Interviewer: What is the target, and where does the antibody sit on it?

Designer: It is catechol 2,3-dioxygenase from Enterobacterales. An antibody Fv is modelled against a largely helical surface where acidic side chains lie among aliphatic ones. Nothing here is measured, and every structure and outcome is a prediction.

Interviewer: The target sequence is: MAVTHGVQHIGLAVSNLEESAAFFTDLLGWQEVKRREDYPAIFVKDEALTLTLWKTQTEEPVQFNRKNNVGLHHLALRVETKDGLYEILEVLKAHQVEIEFEPTLIREGPSMHMMCYEPSGIRIEFYYPG

The starting Fv is: VH: QVQLQESGPGLVKPSETLSLTCTVSGFKVKFFDLHWVRQAPGKGLEWLGVIKYKGNTHYNTPFTSRLTISVDTSKNQFSLKLSSVTAADTAVYYCARISKIKDDHWGQGTLVTVSS VL: EIVLTQSPDFQSVTPKEKVTITCRASQSVSNLLHWYQQKPDQSPKLLIKHASTLVSGIPSRFSGSGSGTDFTLTINSLEAEDAATYYCQQLKSRPYTFGQGTKLEIK

Computed backbone of the complex, before any changes:
Amino acid sequence: MAVTHGVQHIGLAVSNLEESAAFFTDLLGWQEVKRREDYPAIFVKDEALTLTLWKTQTEEPVQFNRKNNVGLHHLALRVETKDGLYEILEVLKAHQVEIEFEPTLIREGPSMHMMCYEPSGIRIEFYYPG
Amino acid sequence: QVQLQESGPGLVKPSETLSLTCTVSGFKVKFFDLHWVRQAPGKGLEWLGVIKYKGNTHYNTPFTSRLTISVDTSKNQFSLKLSSVTAADTAVYYCARISKIKDDHWGQGTLVTVSS
Amino acid sequence: EIVLTQSPDFQSVTPKEKVTITCRASQSVSNLLHWYQQKPDQSPKLLIKHASTLVSGIPSRFSGSGSGTDFTLTINSLEAEDAATYYCQQLKSRPYTFGQGTKLEIK
């Protein structure tokens, strides 16, 4: 039996703090639960996960790059319905979020996913398990 | 490409209801927060309220009993109703798409005069 | 409710001068502050978003600075077409209030 019980939170370094927070709160319906003015940082959550978003400390941060940088390859967020996945697609398109690929089957299914980049360039997956 | 246009009567009698429609092209109203702002002649901008894309409305405190903002997704329009108007409600009324993520888009504004 | 107080209310300015307009919030708005330009008989036009980000298509003579409660809009080398009224707006907390405006006129 594992001695840990899931994820408490995930910290992300972001170059566009307010825009990245708004991606979760304004487009995905997450709740802002805390701010730190001194870092700065913004904490957002849904029913299952807390993200702690931390402003990069330089004006020219190294961009997110899953192929060159050790660290996060992507973050996958669970979507409970197929209709919900397509609703997310439509909201992201309307707000001109960069979409890597639209909803598609994982192999023969029934799982489906899509991939986009949030305003700081971090790779976000939406995953419908089927 | 993105365009918002206010329409409605330019003259409204005191105690009646001011009713305006914002017609939108270049985006679907169902996906955006949509705002109404007004400006009395020679005065500053006053935020009236917002309809969130999920349907919730939030109104500036002085207007909570008189203001209704609604959306018609089939016509790609949203509307403002302000009841029990007085001369103090004479203003240019703007509809706007204001965003924390995207740039703003504003209508051209329409003057509504409240007068006997 | 967050009150935004601009200064000055009015300024008569000479072309090519540097102009500074301030906006003070009654409580912190982080960087969620926008600057608008409004010319006579026109709708407001967004110049600066998030305190300091210049909107695409806006001339580089415009800049914004500040965070928290104290914000500044700067026009370097004023041009005649910059005669307008300028407003700040906060988007931190509803109601999303505006400042009272700053009118710039050309001498």
């Amino acid at each position: 039996m594992a001695v840990t019980h899931g994820v408490q939170h995930i910290g992300l370094a972001v170059s566009n703090l307010e825009e990245s927070a708004a991606f979760f709160t304004d487009l995905l319906g997450w709740q802002e639960v805390k701010r730190r003015e001194d870092y700065p940082a913004i904490f957002v959550k849904d029913e299952a996960l807390t993200l702690t978003l931390w402003k990069t400390q330089t004006e020219e941060p190294v961009q997110f790059n899953r192929k060159n940088n050790v660290g996060l390859h992507h973050l996958a967020l669970r979507v409970e319905t197929k209709d919900g996945l397509y609703e997310i697609l439509e909201v992201l398109k309307a707000h001109q979020v960069e979409i890597e690929f639209e909803p598609t089957l994982i192999r023969e299914g029934p799982s489906m996913h899509m991939m986009c980049y949030e305003p700081s360039g971090i790779r976000i997956e939406f995953y419908y398990p089927g | 490409q993105v365009q918002l246009q206010e329409s409605g009567p330019g003259l409204v009698k005191p105690s009646e209801t001011l009713s305006l429609t914002c017609t939108v092209s270049g985006f679907k109203v169902k996906f955006f927060d949509l705002h109404w702002v007004r400006q009395a002649p020679g005065k500053g901008l006053e935020w009236l309220g917002v309809i969130k894309y999920k349907g919730n409305t939030h109104y500036n405190t002085p207007f909570t009993s008189r203001l209704t903002i609604s959306v018609d997704t089939s016509k790609n329009q949203f509307s403002l109703k302000l009841s029990s108007v007085t001369a103090a409600d004479t203003a240019v009324y703007y509809c706007a798409r204001i965003s924390k993520i995207k740039d703003d888009h504003w209508g051209q504004g329409t003057l509504v005069t409240v007068s006997s | 409710e967050i009150v935004l107080t601009q200064s000055p209310d009015f300024q008569s300015v000479t072309p090519k001068e540097k102009v500074t307009i301030t906006c003070r919030a009654s409580q912190s708005v982080s960087n969620l502050l926008h600057w608008y330009q409004q010319k006579p008989d026109q709708s407001p036009k967004l110049l600066i978003k998030h305190a300091s980000t210049l909107v695409s298509g806006i001339p580089s003579r415009f800049s914004g600075s500040g965070s928290g409660t104290d914000f500044t809009l700067t026009i370097n080398s004023l041009e005649a077409e910059d005669a307008a009224t300028y407003y700040c707006q906060q988007l931190k907390s509803r109601p999303y209030t505006f400042g009272q405006g700053t009118k710039l006129e050309i001498k």

Numbering is sequential along each chain, and each trial modifies the incumbent, the best design so far. What does heavy-chain Phe31→Met/Tyr53→Thr/Lys100→Phe do?

Designer: Computed binding goes down sharply. Originally, Phe31 in CDR-H1 rests against target Glu90, Val91 and Ala94, Tyr53 in CDR-H2 hydrogen-bonds to the backbone of target Leu27, and Lys100 in CDR-H3 grazes target Glu19, Ala22 and Asp26. The variant cannot be placed reliably, and this trial does not separate the substitutions.

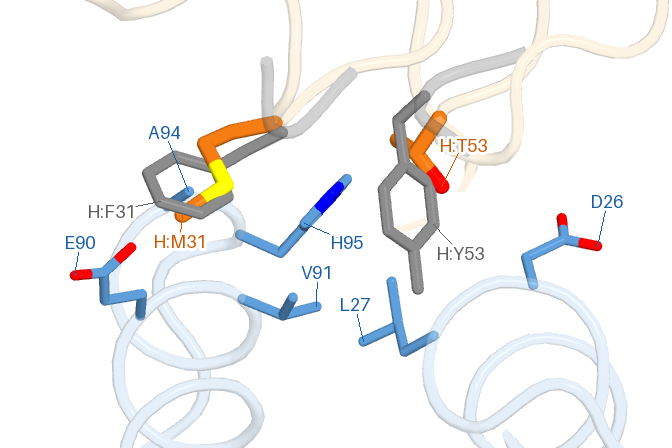
Heavy-chain Phe31→Met/Tyr53→Thr near target Leu27, Glu90, Val91 and Ala94, with old side chains gray, new ones orange and target residues blue. Only one of the repeated predictions is pictured each time, with dashes for its possible hydrogen bonds; the description keeps to bonds found in a majority of the models.

Interviewer: And heavy-chain Phe31→Met/Phe32→Lys/Tyr53→Leu?

Designer: This is expected to be a much weaker binder. Phe32, in CDR-H1, normally covers target Ala94 and His95. Putting a charge in place of that ring could be costly, but with other substitutions present and the new arrangement uncertain, that is only an inference.

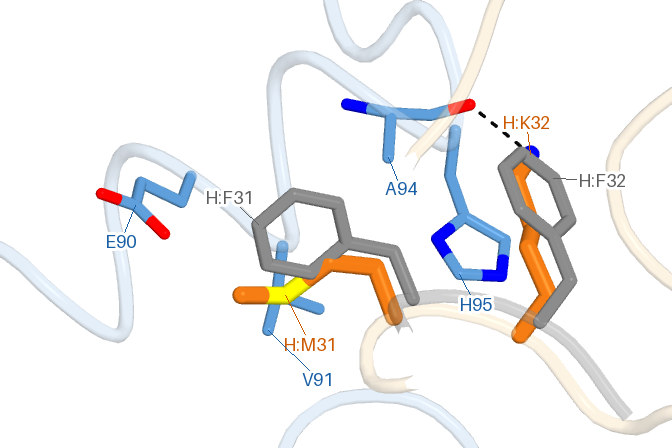
Heavy-chain Phe31→Met/Phe32→Lys beside target Glu90, Val91, Ala94 and His95.

Interviewer: What about heavy-chain Lys100→Val alone?

Designer: It is expected to reduce affinity greatly. The lysine only brushes the target, and the variant has no dependable placement, so contacts do not explain a loss this large. Its positive charge may complement target Glu19 and Asp26, which would also fit the loss in the trial with phenylalanine here.

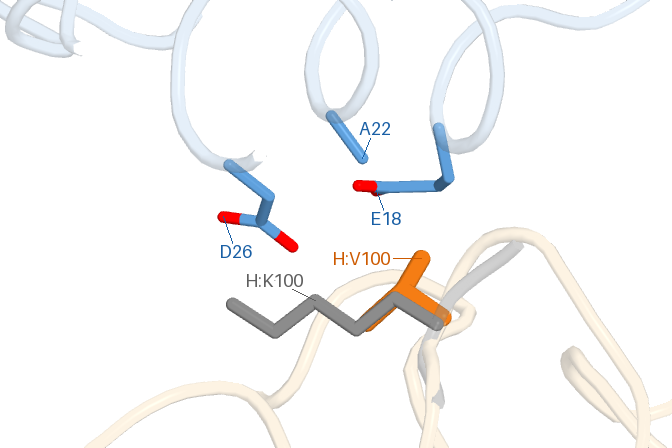
Heavy-chain Lys100→Val near target Glu18, Ala22 and Asp26.

Interviewer: How does heavy-chain Phe31→Val fare?

Designer: Computed binding is about level, so the incumbent stays. Valine keeps the packing against target Glu90, Val91 and Ala94 and the backbone hydrogen bond to His95, suggesting that a ring is unnecessary. Elsewhere, heavy-chain Lys30 gains a salt bridge to target Glu90 and light-chain Ser28 a hydrogen bond to target Glu37, while light-chain Asn31 loses its packing against target Glu18.

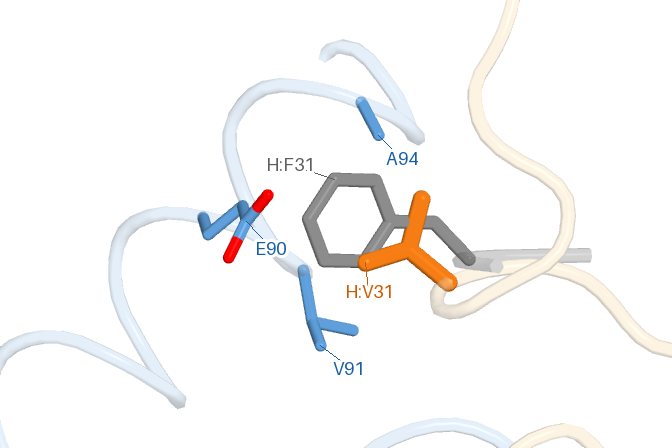
Heavy-chain Phe31→Val with target Glu90, Val91 and Ala94.

Interviewer: And heavy-chain Phe31→Met by itself?

Designer: Predicted affinity is essentially unchanged, and methionine is not kept. It preserves the same contacts, while heavy-chain Lys28 and Lys30 gain salt bridges to target Glu90 without a net benefit. The earlier losses involving this methionine therefore probably depend on the accompanying substitutions.

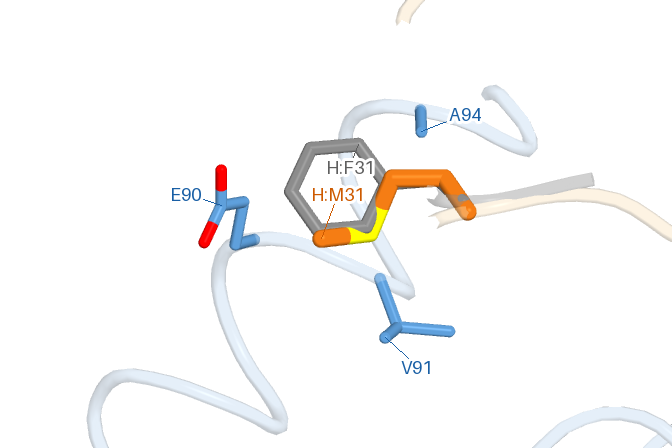
Heavy-chain Phe31→Met with target Glu90, Val91 and Ala94.

Interviewer: What happens with heavy-chain Tyr53→Val/Ile101→Thr plus light-chain Ser30→Asp?

Designer: Computed binding goes down steeply. In the incumbent, Tyr53 meets target Leu27 and Val91, Ile101 in CDR-H3 lies against target Ala22 and Leu27, and Ser30 in CDR-L1 hydrogen-bonds to target Glu18. The variant's position is unresolved. Threonine may weaken a nonpolar contact and aspartate may repel Glu18, but neither effect is isolated.

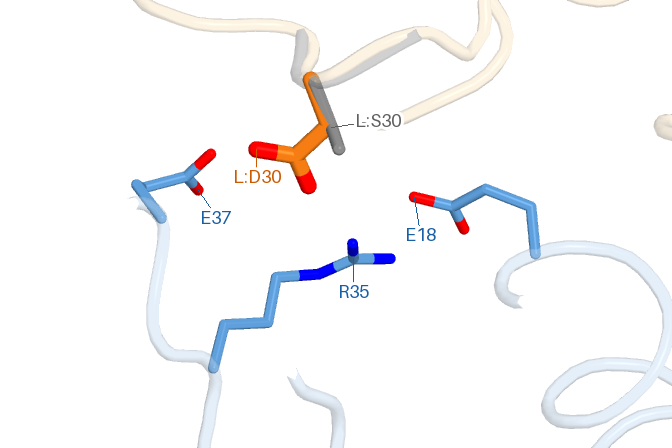
Light-chain Ser30→Asp, laid onto the incumbent's pose, near target Glu18, Arg35 and Glu37.

Interviewer: What about heavy-chain Tyr53→Glu?

Designer: A far weaker binder is expected. Tyrosine offers a hydrogen bond to the backbone of target Leu27 and a ring against Val91, while no trustworthy arrangement emerges for glutamate. A negative charge plausibly suits neither that nonpolar patch nor nearby target Asp26.

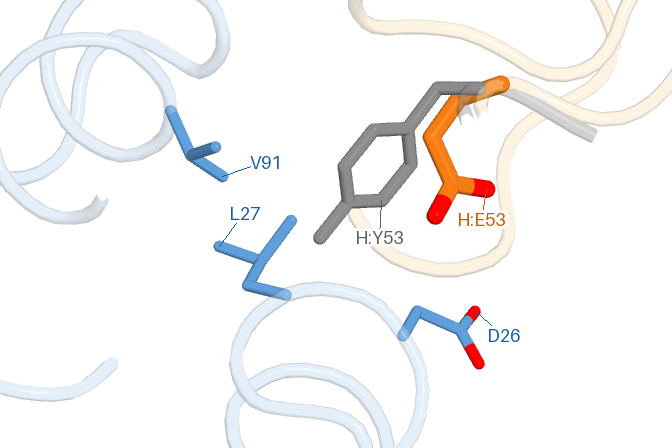
Heavy-chain Tyr53→Glu near target Asp26, Leu27 and Val91.

Interviewer: And heavy-chain Phe31→Ile?

Designer: That is expected to reduce affinity. The complex is too uncertain to tell whether the packing against target Glu90, Val91 and Ala94 survives, so the contacts give no explanation. Branching near the backbone cannot be the whole reason, since valine shares it and is tolerated.

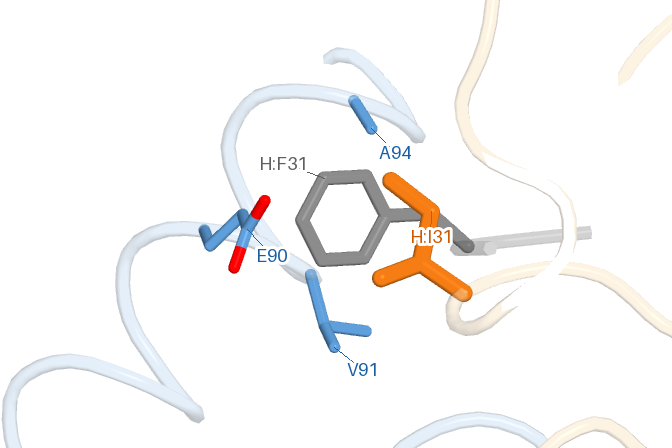
Heavy-chain Phe31→Ile with target Glu90, Val91 and Ala94.

Interviewer: How does heavy-chain Phe32→Tyr/Tyr53→Phe/Lys102→Gly compare?

Designer: Computed binding goes down by a large margin. The substitutions add a hydroxyl near target Ala94 and His95, remove the one that bonds to target Leu27, and delete the CDR-H3 side chain lying against target Gln96. Glycine may also loosen the loop. With no credible placement for the variant, the cause remains open.

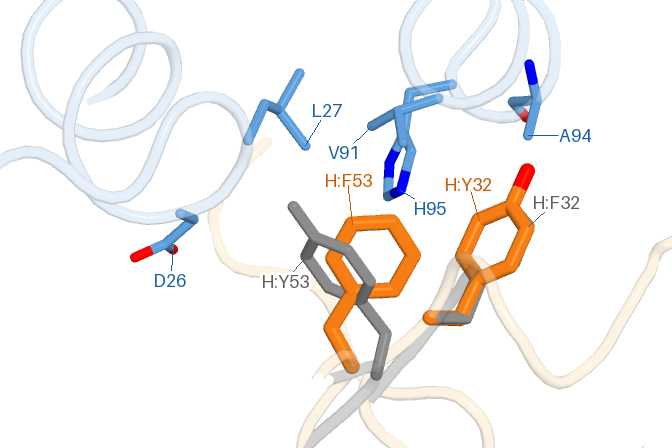
Heavy-chain Phe32→Tyr/Tyr53→Phe, laid onto the incumbent's pose, near target Leu27, Val91, Ala94 and His95.

Interviewer: What does light-chain Lys92→Arg do?

Designer: It is expected to enhance affinity, and this variant becomes the incumbent. Either side chain at this CDR-L3 position lies against target Arg35 despite the like charge, and light-chain Asn31 loses its packing against target Glu18, so the contacts do not explain the gain. Arginine's flat, delocalized charged group may sit more comfortably against another arginine.

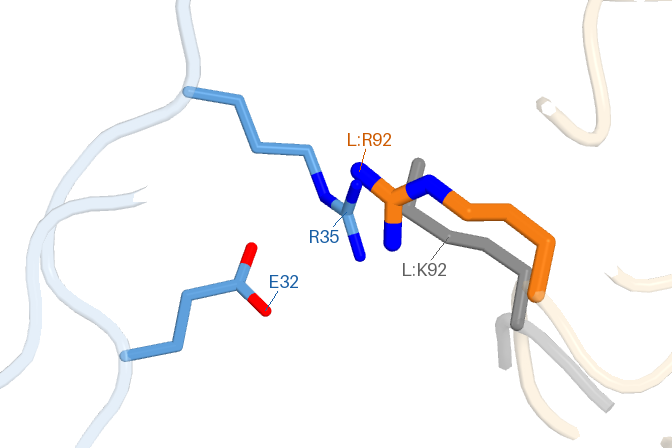
Light-chain Lys92→Arg near target Glu32 and Arg35.

Interviewer: And heavy-chain Ile101→Leu?

Designer: Computed binding goes up substantially, so leucine is carried forward with light-chain Arg92. It keeps isoleucine's contacts with target Ala22 and Leu27 and also reaches Glu19. The side chains are equal in size, but leucine branches farther from the backbone, which probably fits this helical surface better.

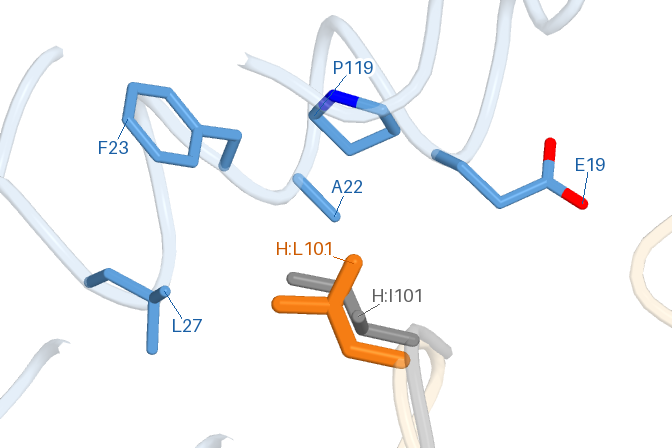
Heavy-chain Ile101→Leu among target Glu19, Ala22, Phe23, Leu27 and Pro119.

Interviewer: What about heavy-chain Phe31→His/Tyr53→Leu/Lys54→Thr?

Designer: This is expected to be a stronger binder, and all three substitutions enter the incumbent. His31 still lies against target Glu90, Val91 and Ala94 but lacks the backbone hydrogen bond to His95. Leu53 keeps the packing against target Leu27, giving up the hydrogen bond and the Val91 contact. Thr54, in CDR-H2, skims target Gly29, whereas lysine has no lasting contact.

These changes do not account for the gain, and no single substitution earns the credit. They do show that tyrosine's hydrogen bond is dispensable in this setting.

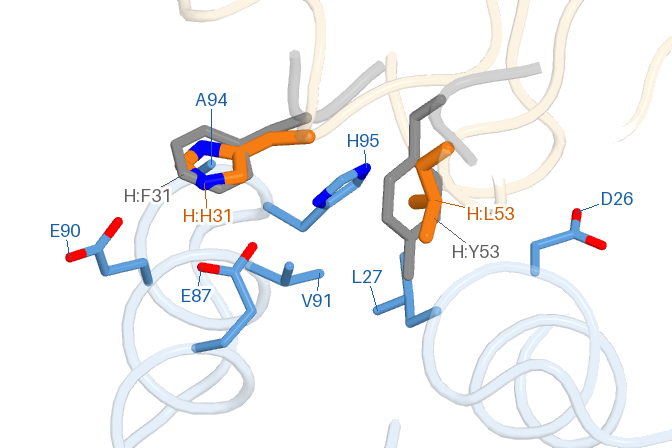
Heavy-chain Phe31→His/Tyr53→Leu near target Leu27, Glu90, Val91, Ala94 and His95.

Interviewer: How about heavy-chain Leu53→Phe with light-chain Asn31→Thr/Arg94→Tyr?

Designer: Computed binding goes down, and the incumbent stays. Phe53 touches target Val91 as well as Leu27. Light-chain position 31, in CDR-L1, still only grazes target Glu18, and position 94, in CDR-L3, has no consistent contact either way. Light-chain Ser30 trades its hydrogen bond to target Glu18 for bonds to Arg35 and Glu37, and heavy-chain Lys52 loses its salt bridge to target Asp26. Those losses may outweigh the added packing.

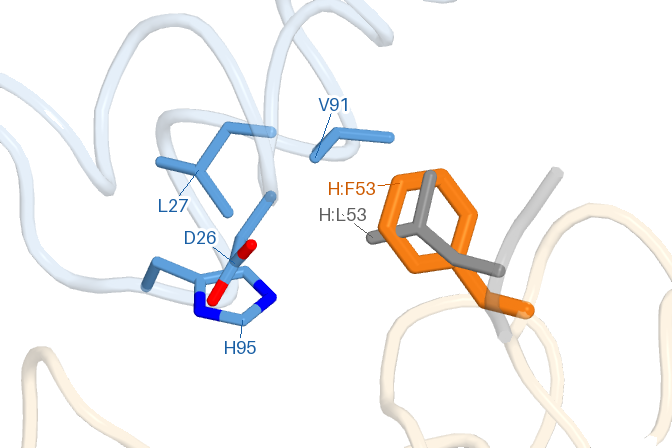
Heavy-chain Leu53→Phe near target Asp26, Leu27, Val91 and His95.

Interviewer: And heavy-chain Phe32→Ser/Lys52→Pro with light-chain Leu32→Val?

Designer: The combination is expected to reduce affinity severely and is not kept. Serine merely brushes target His95, where phenylalanine covers both Ala94 and His95. Proline in CDR-H2 removes the salt bridge to target Asp26, while valine in CDR-L1 retains the contact with target Glu18.

Elsewhere, heavy-chain Leu53, Thr54 and Arg97 gain contacts, but heavy-chain His31 leaves target Ala94, and hydrogen bonds to target Gln96 and Glu19 disappear. The missing ring and charge are plausible causes, though neither is isolated.

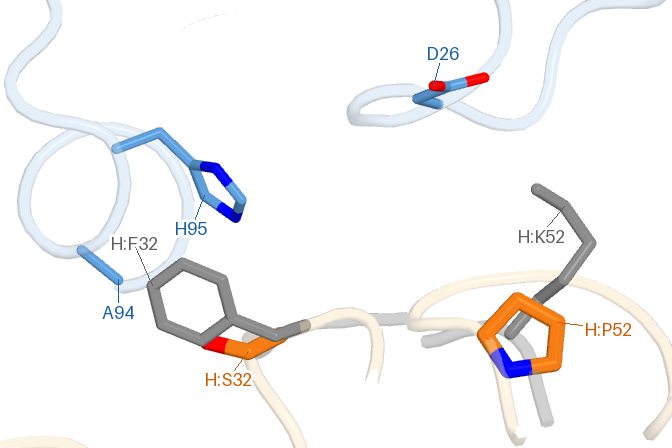
Heavy-chain Phe32→Ser/Lys52→Pro near target Asp26, Ala94 and His95.

Interviewer: Which design comes out best overall?

Designer: The one with heavy-chain Phe31→His/Tyr53→Leu/Lys54→Thr/Ile101→Leu and light-chain Lys92→Arg. It is expected to be a much stronger binder than the start, and its interface is modelled with confidence.

Its sequence is: VH: QVQLQESGPGLVKPSETLSLTCTVSGFKVKHFDLHWVRQAPGKGLEWLGVIKLTGNTHYNTPFTSRLTISVDTSKNQFSLKLSSVTAADTAVYYCARISKLKDDHWGQGTLVTVSS VL: EIVLTQSPDFQSVTPKEKVTITCRASQSVSNLLHWYQQKPDQSPKLLIKHASTLVSGIPSRFSGSGSGTDFTLTINSLEAEDAATYYCQQLRSRPYTFGQGTKLEIK

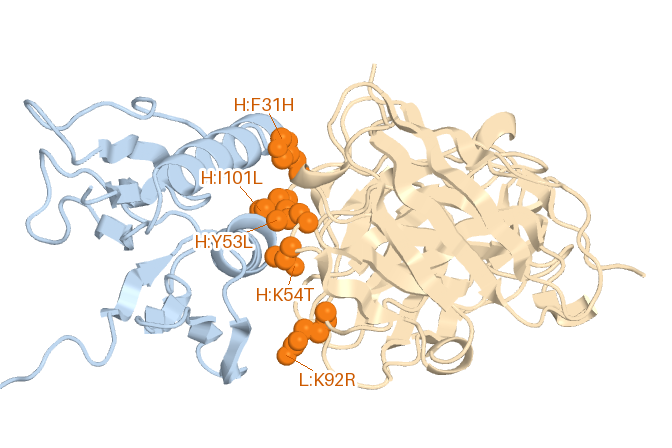
The whole final complex, with the target pale blue, the binder pale orange and side chains that differ from the start as orange spheres.

Interviewer: What does this target want from a binder?

Designer: The predictions favor well-shaped nonpolar contacts bordered by positive charges. The clearest preferences are leucine at heavy-chain 101, against target Glu19, Ala22 and Leu27, lysine over valine at heavy-chain 100, and arginine at light-chain 92, which in the final model lies against target Arg35 and forms a salt bridge with Glu32.

Heavy-chain 31 accepts several side chains against target Glu90, Val91 and Ala94. Phenylalanine at heavy-chain 32 and leucine at 53 appear suitable, though the evidence comes from combined substitutions. Around them, heavy-chain Lys30 and Lys52 pair with target Glu87 and Asp26, heavy-chain Lys102 hydrogen-bonds to target Gln96, and light-chain Ser30 and His50 hydrogen-bond to target Glu18 and Glu19.

In the heavy chain, the predictions argue against glutamate at 53, valine at 100 and isoleucine at 31 and, more tentatively, against removing the ring at 32 or the lysines at 52 and 102.